Mutating a minibinder against the sigma factor SigR

A lone histidine sits among the arginines and leucines of a largely helical site on the ECF RNA polymerase sigma factor SigR from Urbifossiella limnaea, the target of this 65-residue minibinder. All structures and binding changes here are computed, and none has been checked by experiment.

Target sequence: MAGHSPEPPLRDRLERHRPGLLRVARLSLFERARARLDPEDLVQQTFEEVLFRPERLAGMSDERLHAYLVAAVRNNTRDENRRESGEVPLDLCEESSQKLLDRLGGDLTTPSMRAMRAEQFARLADAIAVLPDAQRVAVVLRFIDGLRVADIAARMNKNANAVSQLLHRALTALRGMLEDPNA

Starting binder: MSERMQELINILANIAGGDDSNFDKAVELYREFKDDPEFKQVLYDIFLEEELEEIYERFDKAVAQ

In silico complex, binder last:
């Protein structure tokens, strides 16, 4: 029971953000970190941390709450990614995710509401998660990490032409998945 | 997408990766496709905004000459 003097609205507010936070976690967690803590567990851990000090959320608009939760999820993914490797965590930002949605086409967005935005981010993350591995890595490096084609090519040990083909195929596939919700 | 458009996309990707060896061929193909909506969408899929600005600036200038 979440019922400490609770605000069922607060827990309900957090739950509305869960799909978008899962997207952030899925895109940010390295594969080796996922062996220790899957994205769902990381988001749940984040919710528990936030609910420990709920007064910090008092008075936040849904937009501020979303930004706060995304930052918390990013911090937790960075910590988990770093736990055994010492590498800098994958840097995921909401701006890059929104830019990717915009690139997939304005017609993919439904009328603007906060809940519908979170749903769109969740659908994007789910669609990215089912891409073939090379397509997913290229999309993340390109649109989430902001790497140039040359840097992606070096990172993936491929030439620029192969990277451009991966990106085009990936975005074509993402458009198909997001335009046809019942396919 | 046509084989000629695919060839242009491949050359532009190589140029973005630092290989300018086919620049003149790309200018010729770009002249053919620069107003094609499919071409614009494919470039938009592949390139970051700043890369795309560099491509348009360089090749729009080249075809205007």

Residues numbered 100 or higher belong to the target, and lower numbers to the binder. Initially, binder helix 3 and the following loop lie against Arg103, Arg142 and that histidine, His168. Helix 4 offers glutamates to Arg148, and helix 1 rests near Ala160 and Asn161. Each step mutates the current lead and is compared with it.

Step 1, A16V+E51Q, is predicted to be severely damaging. In helix 4, Glu51 forms salt bridges with Arg142 and Arg148, while Ala16 in helix 1 only grazes Ala150. The variant cannot be placed reliably. Losing the charge is a plausible cause, but the mutations are not separated.

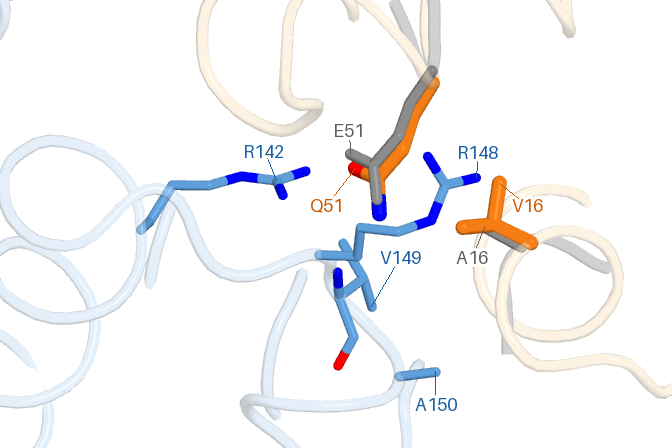
A16V+E51Q, overlaid on the earlier pose near Arg142, Arg148, Val149 and Ala150, with old side chains gray, new ones orange and target residues blue. Throughout, dashed lines are the polar contacts of just the one model drawn; only those that persist from model to model count as bonds in the text.

Step 2 makes N14T, and the modelled interface deteriorates. Asn14, in helix 1, lightly brushes Ala160 and Asn161; threonine keeps no steady contact. Its β-branched side chain may also suit the helix poorly.

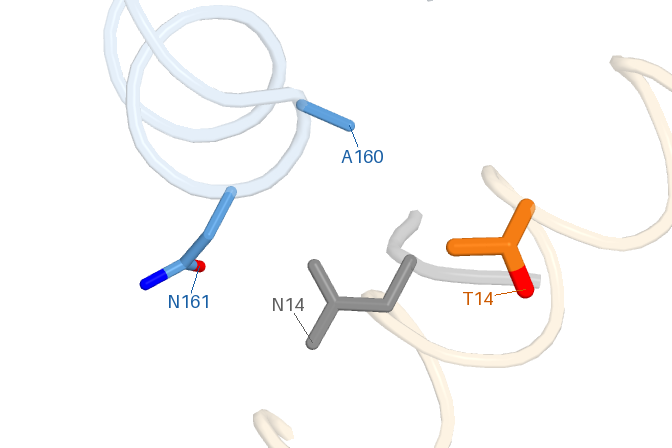
N14T beside target Ala160 and Asn161.

N14F, in step 3, is expected to reduce affinity. Phenylalanine finds no lasting partner, although binder Ala13 gains packing against Val149. Both replacements lose the light contacts of Asn14, suggesting that its amide fits this edge better.

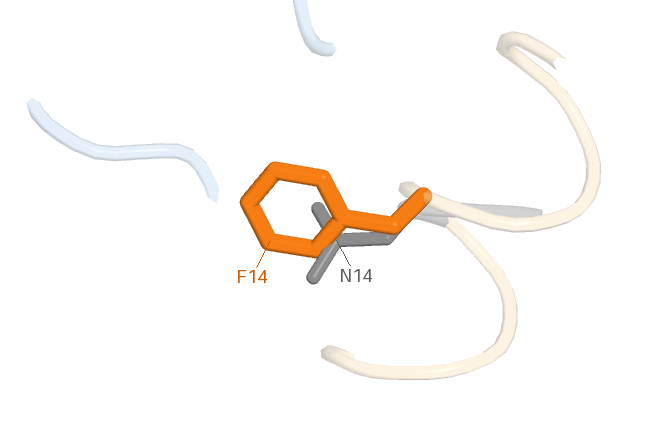
N14F, with the old binder overlaid on the new pose and no target residue near enough to draw.

With G17A+L48N in step 4, the modelled interface improves. Loop residue Leu48 lies against Arg142 and Gly146, whereas asparagine hydrogen-bonds to the Gly146 backbone. Ala17 grazes Ala150 and Ala160 just as glycine does, and Glu51 loses its salt bridge to Arg148. The new hydrogen bond or a steadier helix 1 could be responsible. Both mutations enter the current lead.

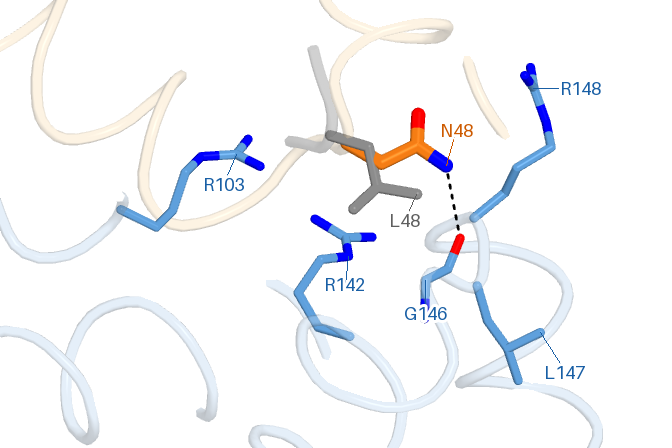
L48N among target Arg103, Arg142, Gly146, Leu147 and Arg148.

Step 5, A13V+L52F, is expected to reduce affinity sharply. In helix 1, Val13 sits against Ala160 as alanine does. In helix 4, Phe52 loses the faint contact of Leu52 with Arg103, and elsewhere binder Gln41 leaves Arg175. Either larger side chain might disturb the fit.

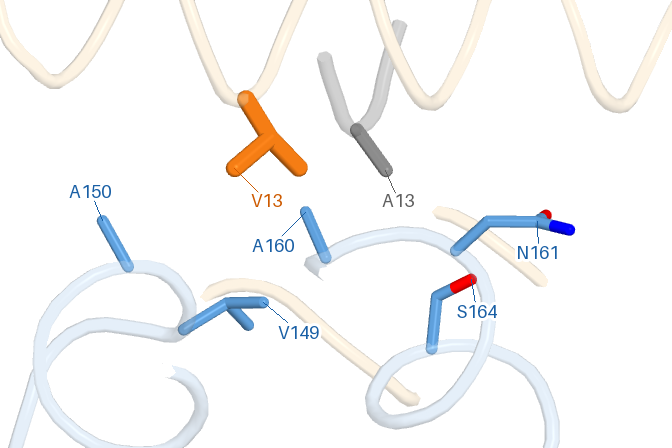
A13V near target Val149, Ala150, Ala160, Asn161 and Ser164.

Step 6 introduces Q41W+E54K, which is predicted to be highly damaging. Gln41 in helix 3 rests on Arg175, and Glu54 in helix 4 pairs with Arg148. No dependable pose emerges for the variant. Lysine could repel Arg148 and tryptophan could crowd its neighbours, but their shares are unknown.

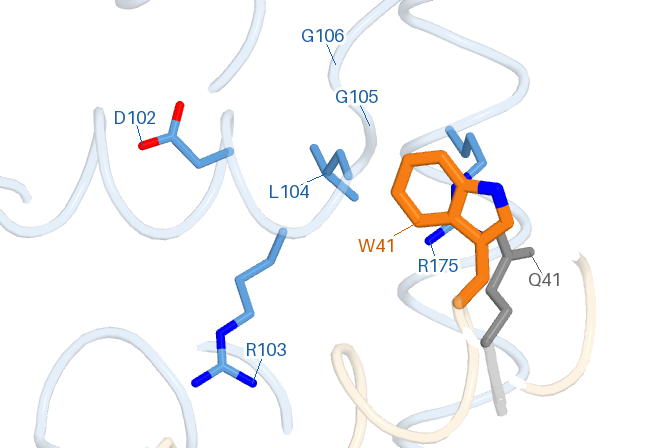
Q41W near target Arg103, Leu104, Gly105 and Arg175.

The mutations in step 7 are I9L+E49W, and the modelled interface deteriorates badly. Ile9 in helix 1 skims Ser164, and Glu49 in helix 4 skims Arg103; neither replacement stays in touch with the target. Such marginal contacts hardly explain so large a loss.

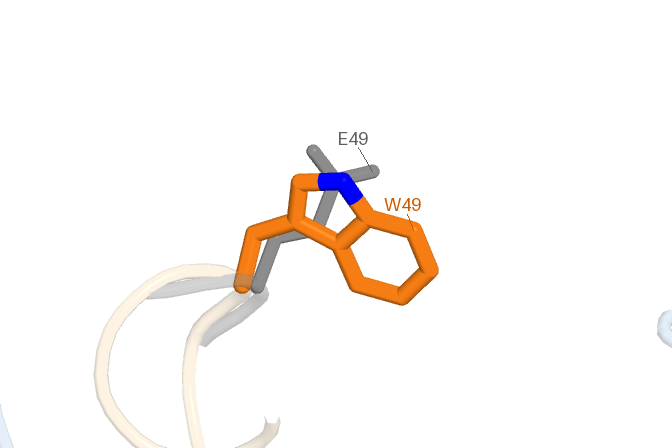
E49W, with the old binder overlaid on the new pose and no target residue within drawing range.

F47I+E49G, in step 8, is expected to reduce affinity greatly. Loop residue Phe47 leans on Val149 and hydrogen-bonds to Arg103 through its backbone, while Glu49 is peripheral. The variant's placement is uncertain. Removing the ring may spoil the loop's fit, or glycine may loosen helix 4.

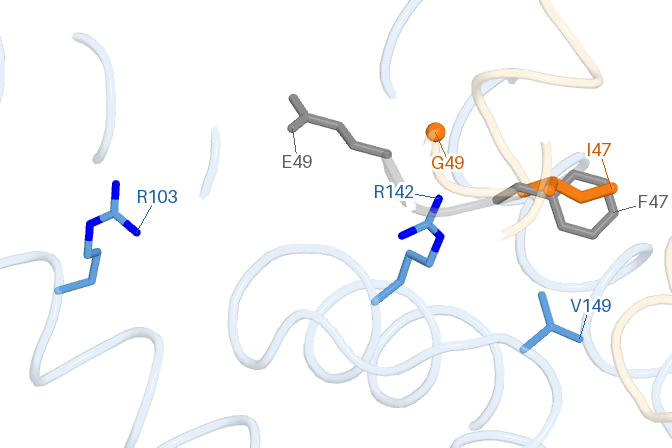
F47I+E49G near target Arg103, Arg142 and Val149.

Step 9, E50D, is predicted to be tolerated, with essentially no change. Glu50 in helix 4 forms a salt bridge with Arg148, which the shorter aspartate scarcely reaches. That pairing seems dispensable while the charge remains. The current lead keeps glutamate.

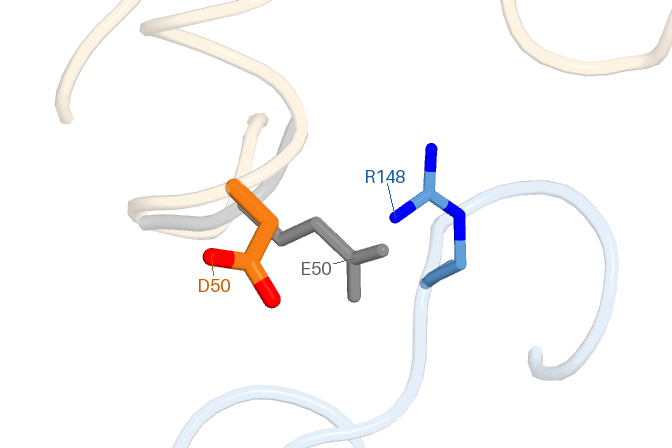
E50D beside target Arg148.

Step 10 makes D45F and is expected to enhance affinity. Asp45, in helix 3, hydrogen-bonds to His168, pairs with Arg175 and touches Leu171. Phenylalanine instead nestles among Leu100, Arg103, Leu104, Val139, Phe143, Leu167, Leu171 and Leu174, and its backbone hydrogen-bonds to Arg142. Binder Gln41 gains hydrogen bonds to Arg175 and the Leu104 backbone, and Val42 reaches Leu171. Filling this hydrophobic pocket apparently outweighs the lost polar contacts. Phe45 joins the current lead.

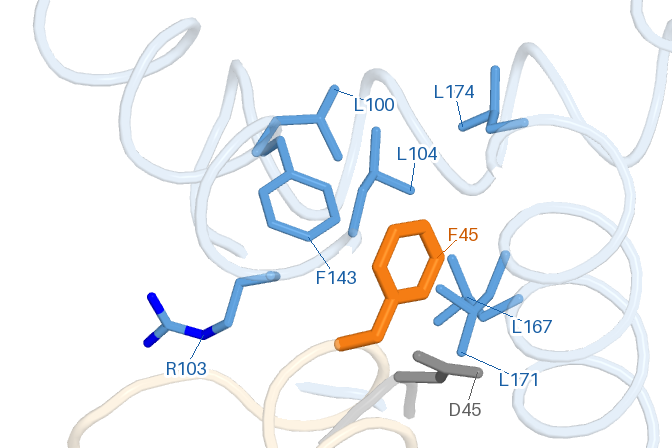
D45F among target Leu100, Arg103, Leu104, Phe143, Leu167, Leu171 and Leu174.

In step 11, A13V alone is predicted to be severely damaging. Ala13 sits against Ala160, and with valine the complex has no trustworthy pose. There may be room for little more than a methyl group, which would also fit step 5.

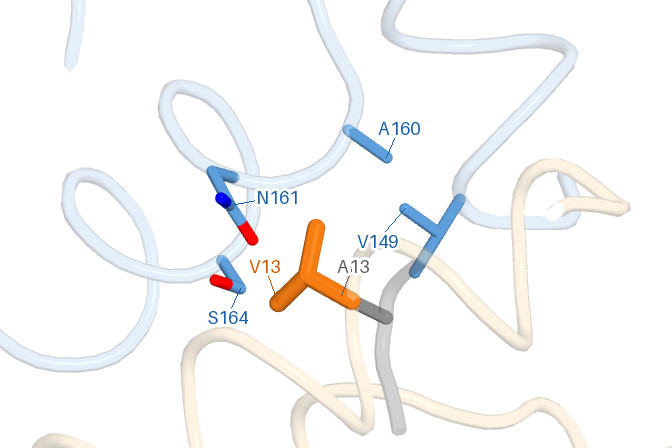
A13V, overlaid on the earlier pose near target Val149, Ala160, Asn161 and Ser164.

Step 12 is Y44F, and the modelled interface deteriorates steeply. Tyr44, in helix 3, lies against Arg103 and makes backbone hydrogen bonds to Arg103 and Arg142. The variant cannot be positioned with confidence. Only a hydroxyl is removed, and those contacts do not explain its importance.

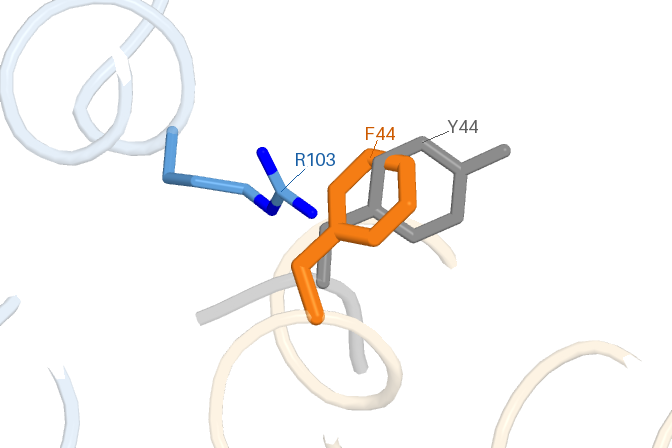
Y44F, overlaid on the earlier pose beside target Arg103.

F45M, in step 13, is expected to reduce affinity substantially. Methionine retains only Phe143 and Leu171 from the pocket and loses the backbone bond to Arg142. Hydrophobicity alone seems insufficient; a flexible chain probably fills the space less well than a rigid ring.

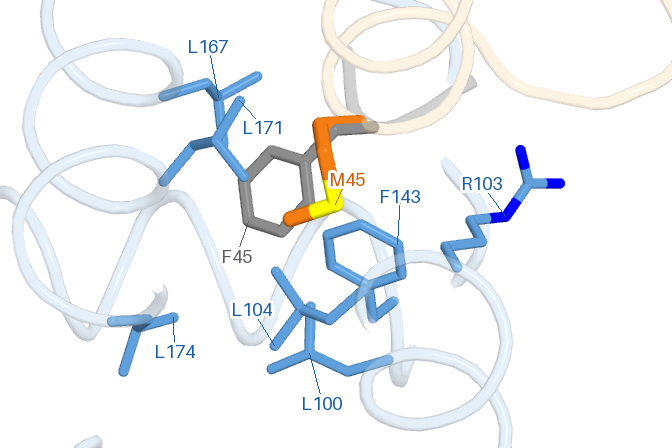
F45M among target Leu100, Leu104, Phe143, Leu167 and Leu171.

Step 14, Y44H, is predicted to be advantageous. Histidine keeps the same packing on Arg103 and the same backbone bonds to Arg103 and Arg142, so the contacts leave the gain unexplained. Taken with Y44F, it suggests a preference for a ring bearing a polar group. His44 passes into the current lead.

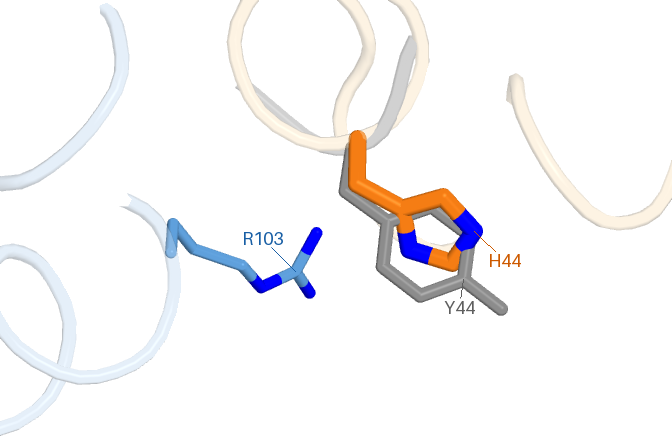
Y44H beside target Arg103.

Step 15 makes the reversion F45D, and the modelled interface deteriorates. Aspartate recovers its hydrogen bond to His168 and salt bridge with Arg175, but keeps only Leu171 from the pocket, and Gln41 loses its hydrogen bond to Arg175. As in step 10, burying the ring appears worth more than these polar pairings.

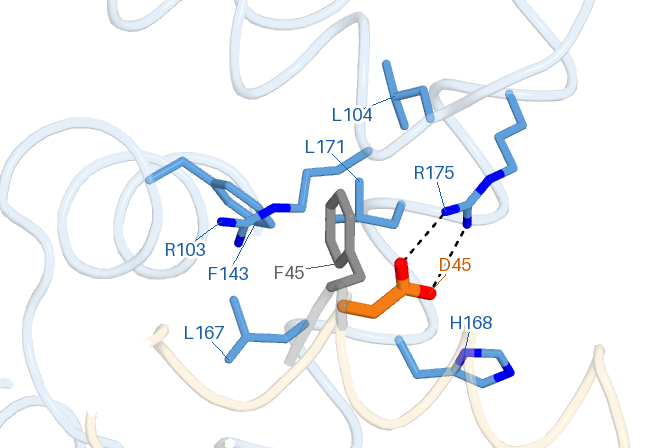
F45D near target Phe143, Leu167, His168, Leu171 and Arg175.

A16N+F45Y, in step 16, is predicted to be very damaging. Asn16 brushes Arg148 just as alanine does in the current lead. Tyr45 holds the backbone bond to Arg142 but packs only against Leu171, and Gln41 no longer rests on Arg175. The hydroxyl may be unwelcome in a nonpolar pocket, though a contribution from Asn16 cannot be excluded.

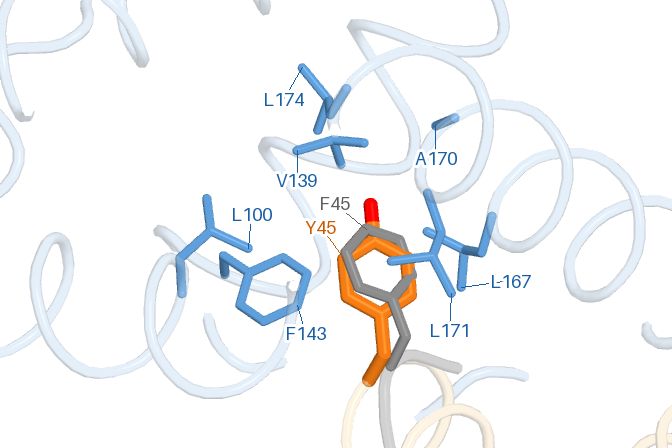
F45Y among target Leu100, Val139, Phe143, Leu167, Ala170, Leu171 and Leu174.

The best design overall carries G17A+Y44H+D45F+L48N. Its interface is confidently modelled, and it is predicted to bind far better than the starting binder.

Final binder: MSERMQELINILANIAAGDDSNFDKAVELYREFKDDPEFKQVLHFIFNEEELEEIYERFDKAVAQ

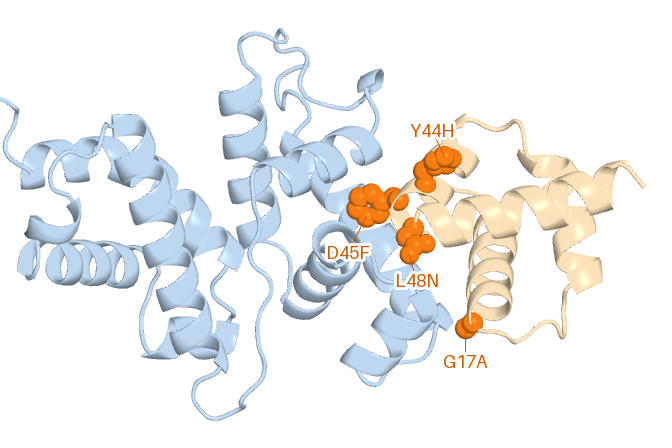
The final complex, with the target pale blue, the binder pale orange and side chains that differ from the start as orange spheres.

The predictions favor an interface centred on binder helix 3 and its following loop. Position 45 wants phenylalanine in the pocket lined by target Leu100, Leu104, Phe143, Leu167 and Leu171. Position 44 prefers a polar ring against Arg103, with histidine ahead of tyrosine. The backbone of residues 44 to 47 hydrogen-bonds to Arg142, while Ile46 packs against Ser164 and Leu167 and Phe47 against Val149. Gln41 supplies polar contacts to Leu104 and Arg175, and Asn48, favored together with Ala17, bonds to the Gly146 backbone. Helix 4 presents acidic side chains to Arg148, with aspartate acceptable at position 50. In helix 1, the models prefer a small alanine at 13 and asparagine at 14.

They disfavor methionine or aspartate at 45, phenylalanine at 44, valine at 13, and threonine or phenylalanine at 14. Tyrosine at 45, isoleucine at 47 and loss of the negative charge at 51 or 54 are also best avoided, although that evidence comes only from paired mutations.